The target is an antitoxin SocA-like Panacea domain-containing protein.

Target sequence: MNTAFQVADYFLHKASQEEDGSELISNLKLQKLIYYAQGFHLAMYGKPLFAEVIEAWTHGPVCPVLYHAKKQHKNEAVAPNPDFDASVFNKEQQDLLNEIYEVYGQFSAWKLRNLTHTESPWLDNIDSESNKVISHDDLKDYFKNQLN

Starting antibody Fv, numbered sequentially along each chain: VH: DVQLQESGPSLVKPSQTLSLTCSVTGDFSKYTDYSWIRKFPGNRLEYMGYVAFDGDPYYNPSLKSRISITRDTSKNQYYLDLNSVTTEDTATYYCANNLFKYWGQGTLVTVSA VL: DIVLTQSPATLSVTPGNSVSLSCRASQSIDKLLHWYQQKSHESPRLLIKYANRLVSGIPSRFSGSGSGTDFTLSINSVETEDFGMYFCQQQYSLPFTFGGGTKLEIK

Structure prediction before any mutation:
């Protein structure tokens, strides 16, 4: 099982390889990309890609451990990890992460925030008393319906 | 239960600064933004801006040079400062949480010479 | 700014009848449209979030529909406590904006 940081590093690396050099990833956008990666991995393979929790926050799903580690770059670009190693992911995981980047990486952080606000994992957990954690079952149930 | 309450002056003179406080009581999420909204005579609502849980604000561009929204997390208080007011700033001022489910009762502020 | 146009400005209805209130956005806002009720001397009360999600504690006679630019708030069998102002609000882009409101009054 991988970490949320390894998944984030994968997306930051993908962004750094863009020929245009214009694809910058903010902390907020990064949170959305790893959320989609976790959700689809749970739906496709029945197990999490990483163990770190995702919570429902004001501007959508967030992995708090990753958020606080990257918060110096609120709406600004997050730097790629120079020690990045894609081999921590198997072939199927790399294919998934590439597909997530192709589909969701094209959107701004604000557009992704708007998308998550219409999806049940966020909607069903944003109003809970004190526990904002989006469970693996919530993610799996929603994202299974998104396959196809 | 979460409760929000606005406090501050009900009468302010033109060119002065309007300062309001939103006090929040009850158990509430620590990752919540708080907003200020005003309702003018004639029932027009205007979103003024927010302060995020980490202290970063957003301000409506229509107010940009005049408005400041800040917070004191230790007191669960949220502050609105509106500089250089005119009679056109006469309105009922509300604070609300980021989901707009909890609103204060509103406080009428009249700007008059 | 995204403009929200509510119609009609005033709607007169006999209690027990059903009504529909319209909100039209100047551009697509997906489903990020919310409905509020405001009675005299009260703060706004959130009724419907995200176009069609009924807020906990709101009577089931209230419902919402729409996506994109055209949205409707429906009240089945209006009760006397339902009279007041109704506002729509978009949260698609900043600044968030409100409609001009519809006054629901007794016929």
């Amino acid at each position: 099982m991988n970490t949320a940081f390894q998944v984030a590093d994968y997306f930051l690396h993908k962004a750094s390889q863009e020929e245009d050099g214009s694809e910058l990833i903010s902390n907020l956008k990064l949170q959305k990309l790893i959320y989609y990666a976790q959700g689809f991995h749970l739906a496709m393979y029945g197990k999490p890609l990483f163990a770190e929790v995702i919570e429902a926050w004001t501007h959508g799903p967030v992995c708090p451990v990753l958020y606080h580690a990257k918060k110096q770059h609120k709406n600004e670009a997050v730097a790629p990890n120079p020690d990045f190693d894609a081999s921590v992911f198997n072939k199927e995981q790399q294919d998934l992460l590439n597909e997530i980047y192709e589909v969701y990486g094209q959107f701004s952080a604000w557009k992704l925030r708007n998308l998550t606000h219409t999806e049940s994992p966020w909607l069903d957990n944003i109003d809970s008393e004190s526990n904002k954690v989006i469970s693996h079952d919530d993610l799996k149930d929603y994202f299974k319906n998104q396959l196809n | 239960d979460v409760q929000l309450q606005e406090s501050g002056p009900s009468l302010v003179k033109p060119s002065q600064t309007l300062s309001l406080t939103c006090s929040v009581t009850g158990d509430f999420s620590k990752y919540t933004d708080y907003s200020w909204i005003r309702k003018f005579p004639g029932n027009r609502l205007e979103y003024m801006g927010y302060v995020a849980f980490d202290g970063d604000p957003y301000y409506n561009p229509s107010l940009k040079s005049r408005i400041s929204i800040t917070r004191d997390t230790s007191k669960n208080q949220y502050y609105l400062d509106l500089n250089s007011v005119t009679t056109e700033d006469t309105a009922t001022y509300y604070c609300a949480n980021n989901l707009f489910k909890y609103w204060g009762q509103g406080t009428l502020v009249t700007v008059s010479a | 700014d995204i403009v929200l146009t509510q119609s009609p400005a005033t709607l007169s209805v006999t209690p027990g009848n059903s009504v529909s209130l319209s909100c039209r956005a100047s551009q697509s806002i997906d489903k990020l449209l919310h409905w509020y009720q405001q009675k005299s001397h009260e703060s706004p009360r959130l009724l419907i979030k995200y176009a069609n999600r009924l807020v906990s504690g709101i009577p089931s006679r209230f419902s919402g529909s729409g996506s994109g630019t055209d949205f409707t708030l429906s009240i089945n069998s209006v009760e006397t406590e339902d009279f007041g102002m109704y506002f729509c609000q978009q949260q698609y882009s900043l600044p968030f904006t409100f409609g001009g409101g519809t006054k629901l009054e007794i016929k």

All structures and binding effects here are computed, not measured, and may be mistaken.

The light-chain L32N/Q91L/Y92D mutant shows reduced predicted binding compared with the starting design, our first reference. Light-chain L32 rests against target N114, whereas asparagine only grazes that helix. Q91L loses a backbone hydrogen bond to target R113, and heavy-chain D56 loses its salt bridge to target K74. Y92D keeps its backbone bonds to target W110 and N114 and adds a bond to N114, but the losses seem to outweigh it. The reference stays.

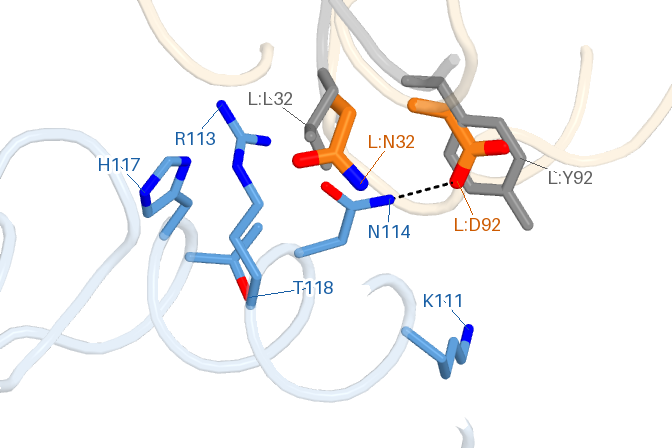
Light-chain Y92D and L32N near target K111, R113, N114, H117 and T118, with old side chains gray, new ones orange and target residues blue. Here and below, any dashes link polar atoms that lie close in one sampled model; the description keeps to bonds found in a majority of the models.

Heavy-chain S29D renders the binder stickier toward the target in the prediction. This CDR-H1 serine hardly reaches target K132, while aspartate lies against the lysine and forms a salt bridge. The charge pairing probably explains the gain, which comes despite loss of the bridge between heavy-chain D56 and target K74. S29D is carried forward.

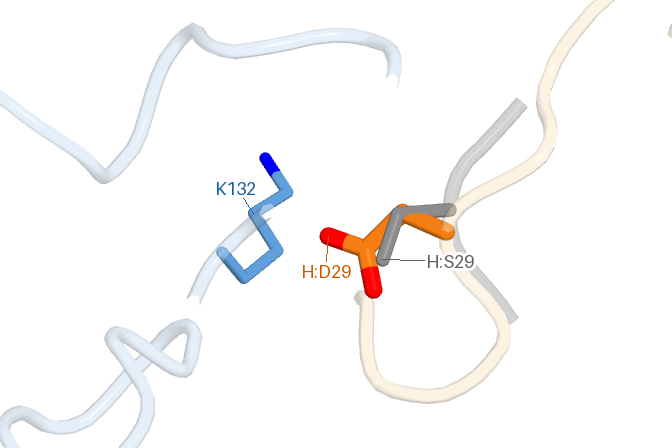
Heavy-chain S29D beside target K132.

Next is heavy-chain D54E, which is predicted to bind about as tightly as the reference. In CDR-H2, aspartate only brushes target Y67, and the longer glutamate reaches it with a hydrogen bond. The cost of ordering a more flexible side chain may cancel that benefit. We keep D54.

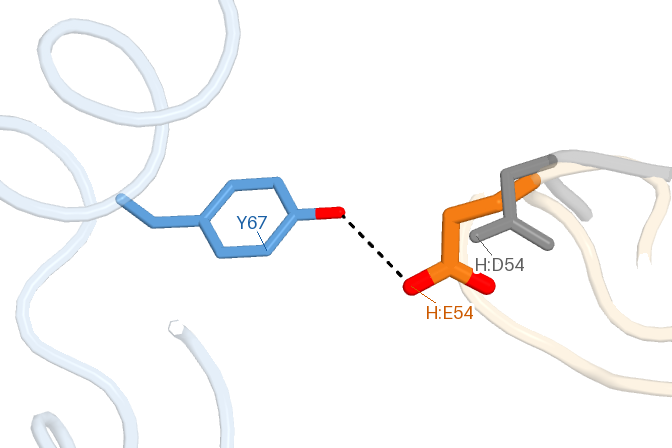
Heavy-chain D54E near target Y67, with the old binder laid onto the new pose.

As a variant of the reference, light-chain L32H is a stronger predicted binder. Histidine in CDR-L1 preserves the packing against target N114, hydrogen-bonds to its backbone and also meets target T118. A ring that can both pack and bond appears to suit this polar stretch of helix, even though light-chain D30 loses its salt bridge to target K111. L32H joins the reference.

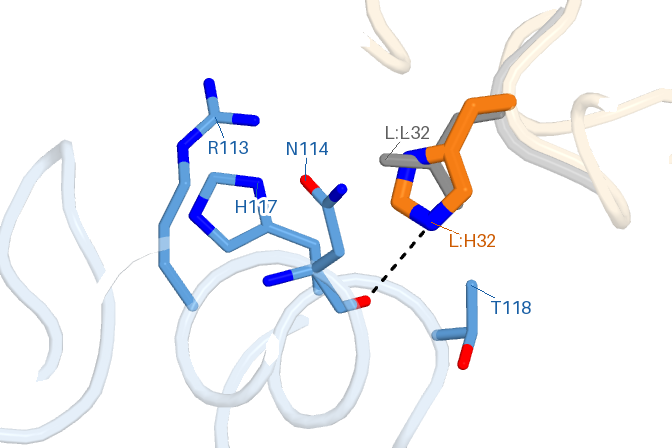
Light-chain L32H with target R113, N114, H117 and T118.

The mutant combining heavy-chain F28V/N98G with light-chain Y92D shows improved predicted binding. Heavy-chain position 28 has no lasting target contact before or after, and position 98 only skims target T58 either way. Light-chain D92 retains the backbone bonds to target W110 and N114. Elsewhere, light-chain D30 regains its bridge to target K111, while light-chain H32 stops packing against target T118. These contacts do not clearly explain the gain, and no single mutation can take credit. All three are carried forward.

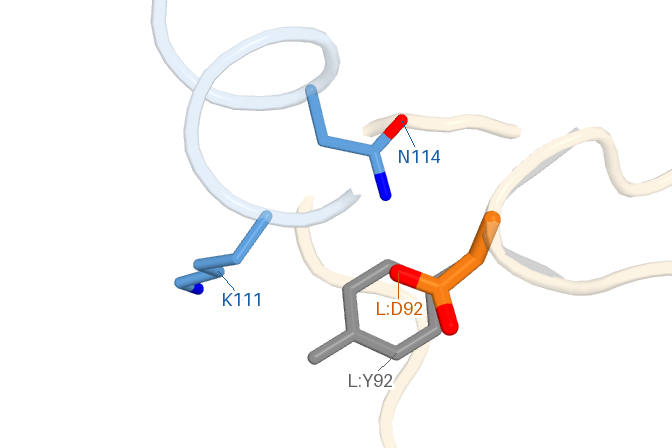
Light-chain Y92D near target K111 and N114.

Light-chain F96V makes the modelled binder far less sticky. The CDR-L3 phenylalanine presses against target W110, a contact that valine cannot maintain. The light chain also loses its salt bridges to target K111 and D124, and its Q91 backbone bond moves from target R113 to W110. Heavy-chain F53 picks up packing with target L28 and H59, suggesting that removing the ring shifts the wider interface. We keep F96.

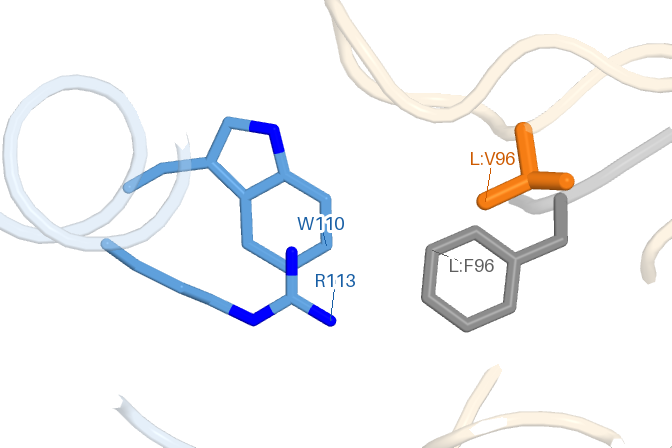
Light-chain F96V with target W110 and R113.

Now consider light-chain F96N, which gives a looser predicted binder than the reference. Asparagine also gives up target W110, and light-chain Q91 loses its backbone bond to target R113. Since a small nonpolar residue and a small polar one both fall short, the size and aromatic face of phenylalanine probably matter. F96 stays.

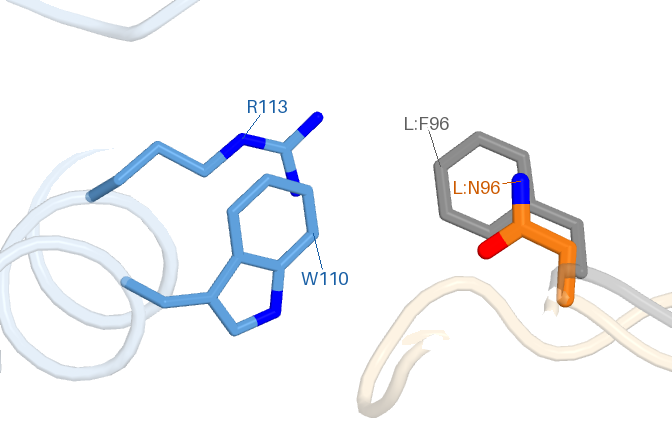
Light-chain F96N with target W110 and R113.

As a variant of the reference, light-chain K31L is predicted to be about equally effective. The CDR-L1 lysine makes no persistent contact, whereas leucine settles against target T118. This added packing is apparently worth little, and the mutation is not kept.

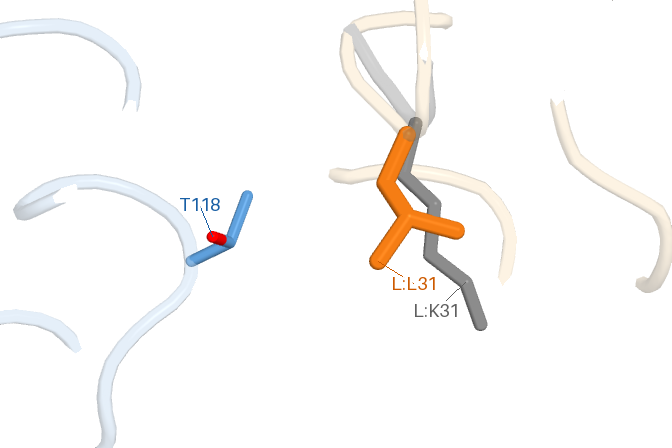
Light-chain K31L beside target T118.

The mutant with heavy-chain Y31N/F53M and light-chain D92S shows reduced computed binding. Heavy-chain Y31 lies against target W57 and H68 and hydrogen-bonds to H68, but asparagine retains only W57. Likewise, heavy-chain F53 spans target W57 and Y67, while methionine keeps only W57. Light-chain S92 preserves the backbone bonds to target W110 and N114. Poorer coverage of the target's aromatic patch is a likely cause, although the mutations are not tested separately. The reference is unchanged.

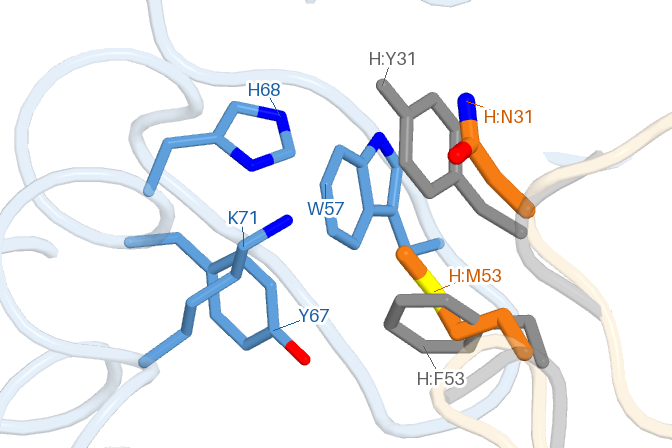
Heavy-chain Y31N and F53M with target W57, Y67, H68 and K71.

Heavy-chain D33Y together with light-chain D92N/L94W renders the binder far less sticky in the prediction. In the reference, heavy-chain D33 touches and hydrogen-bonds to target H59, light-chain D92 makes backbone bonds to target W110 and N114, and light-chain L94 leans on W110. The mutant cannot be placed reliably on the target, so its contacts are unknown. Two bulkier side chains might crowd the interface, but that is conjecture. None of these mutations is kept.

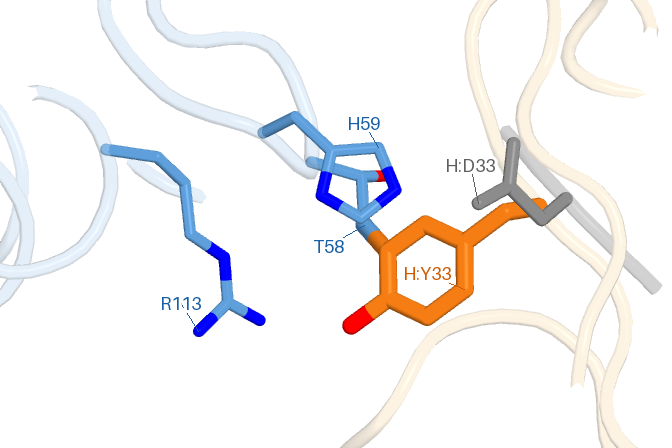
Heavy-chain D33Y with target T58, H59 and R113.

We turn to heavy-chain A52D, which is expected to bind about as tightly as the reference. This CDR-H2 alanine has no stable partner, while aspartate forms a salt bridge with target K74. Heavy-chain D54 also gains a hydrogen bond to target Y67, but light-chain D30 loses its bridge to target K111. The gains and the loss may offset each other, and A52 stays.

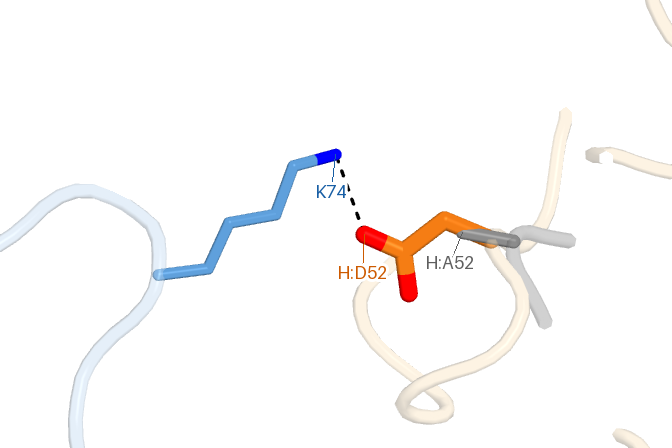
Heavy-chain A52D beside target K74.

Compared with the reference, heavy-chain D54G is a weaker predicted binder. Only a glancing contact with target Y67 disappears, which hardly explains the result. Since glutamate is tolerated here, negative charge may help, or glycine may make the loop too flexible. D54 is retained.

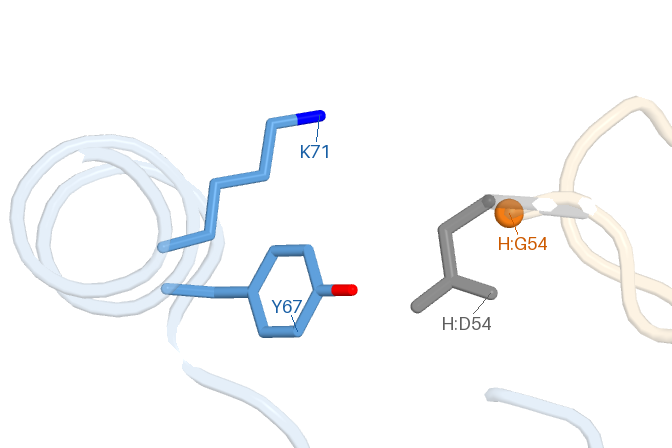
Heavy-chain D54G near target Y67 and K71.

The light-chain V55M mutant shows essentially unchanged predicted binding. Valine in CDR-L2 does not engage the target, and the longer methionine just brushes target D127, probably too lightly to matter. We keep V55.

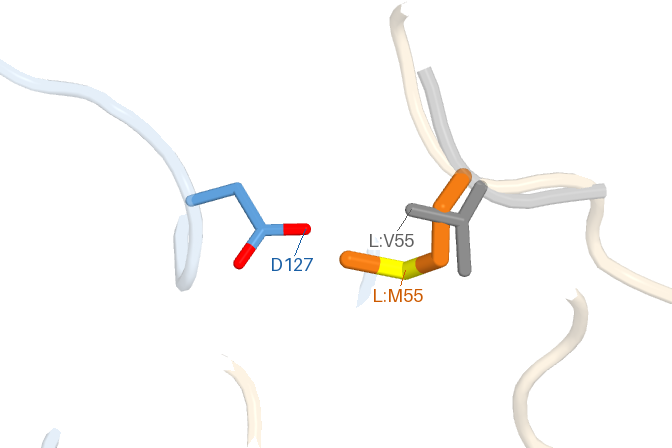
Light-chain V55M near target D127.

Light-chain H32N/V55E/Q91L leaves the modelled binder less sticky. Asparagine gives up the packing and hydrogen bond that histidine makes with target N114. Glutamate brings a negative charge close to target D127, and Q91L loses the backbone bond to target R113. Each could plausibly cost something, and the reference stays.

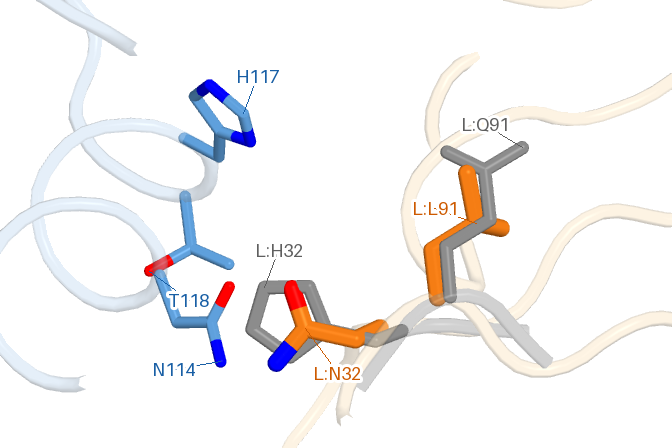
Light-chain H32N and Q91L with target N114, H117 and T118.

Here light-chain Q91L is evaluated alone, and the binder is predicted to be about as tight as the reference. Leucine again trades the backbone bond to target R113 for faint contact with R113 and N114, so that bond seems dispensable. This points toward the accompanying mutations in the two earlier Q91L mutants. Both place asparagine at light-chain position 32, though neither isolates it. Q91 stays.

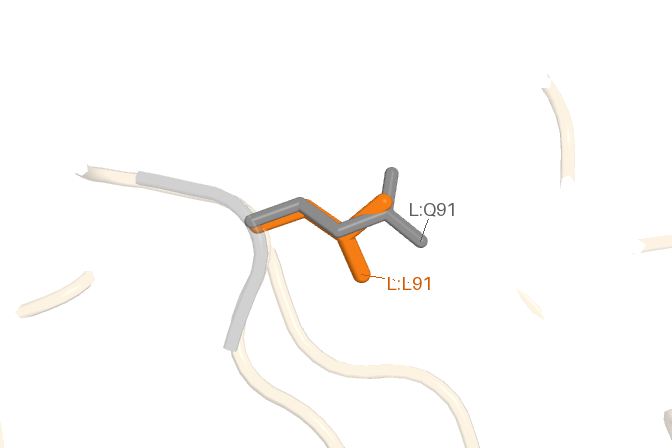
Light-chain Q91L, with no target residue close enough to be drawn.

As a variant of the reference, heavy-chain Y31F with light-chain H32Q/R53N is a weaker predicted binder. Phenylalanine still covers target W57 and H68 and gains a backbone bond to target T58, but without the hydroxyl it loses the bond to H68. Glutamine preserves the contacts that histidine makes with target N114. R53N loses a salt bridge to target D124 and most of its contact with target L123. Elsewhere, light-chain Y50 gains packing with target T118, and light-chain Q91 loses its bond to target R113. The missing arginine and hydroxyl are both plausible causes, and the reference is retained.

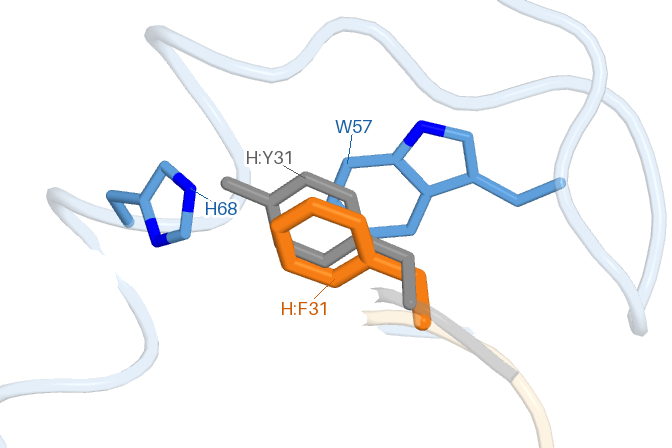
Heavy-chain Y31F with target W57 and H68.

The light-chain L94G mutant shows reduced predicted binding. Leucine in CDR-L3 sits against target W110, and glycine has no side chain to offer it. Light-chain Q91 also loses its bond to target R113, but since Q91L tolerates that loss, missing packing or a looser loop is the likelier cause. We keep L94.

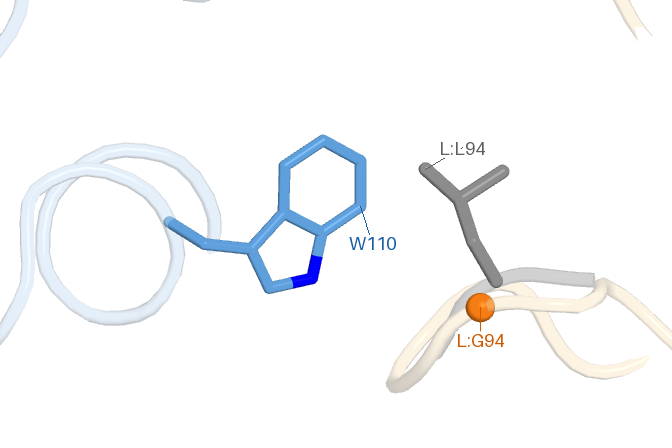
Light-chain L94G beside target W110.

The best design overall carries heavy-chain F28V/S29D/N98G and light-chain L32H/Y92D, and it is predicted to bind far better than the starting antibody.

Final sequence: VH: DVQLQESGPSLVKPSQTLSLTCSVTGDVDKYTDYSWIRKFPGNRLEYMGYVAFDGDPYYNPSLKSRISITRDTSKNQYYLDLNSVTTEDTATYYCANGLFKYWGQGTLVTVSA VL: DIVLTQSPATLSVTPGNSVSLSCRASQSIDKHLHWYQQKSHESPRLLIKYANRLVSGIPSRFSGSGSGTDFTLSINSVETEDFGMYFCQQQDSLPFTFGGGTKLEIK

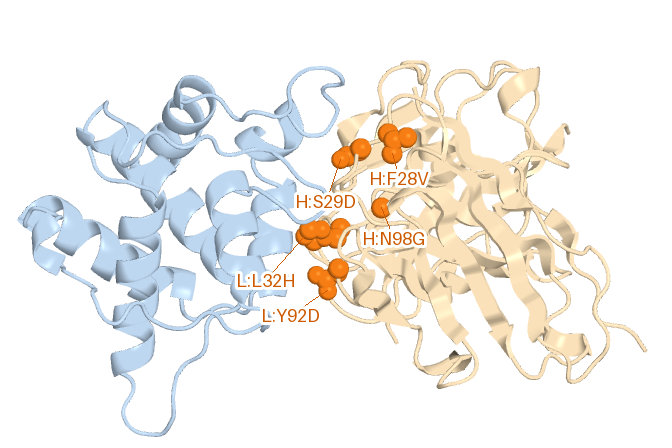
The whole final complex, with the target pale blue, the binder pale orange and side chains that differ from the start as orange spheres.

For this target, the predictions favor large side chains over two aromatic patches. Light-chain F96 and L94 cover target W110, and shrinking either weakens predicted binding. Heavy-chain Y31 and F53 cover target W57, Y67 and H68, where rings also seem preferred, although that evidence comes from combined mutations. Heavy-chain L99 and light-chain Y50 pack around target W122, and light-chain K49 pairs with target D127, but these three are never varied.

Among polar contacts, the predictions most clearly favor aspartate at heavy-chain position 29, facing target K132, and histidine at light-chain position 32, against target N114. Less directly, they support keeping heavy-chain D33 at target H59 and light-chain R53 at target D124. Light-chain position 92 holds its backbone bonds with several side chains, and its aspartate is favored as part of a set with heavy-chain V28 and G98.

The predictions argue against small residues facing target W110, glycine at heavy-chain position 54 and, less certainly, asparagine at light-chain position 32 or added bulk at heavy-chain position 33 and light-chain position 94 together. An extra contact is not enough by itself, since heavy-chain D54E, heavy-chain A52D and light-chain K31L each add one and leave predicted binding about the same.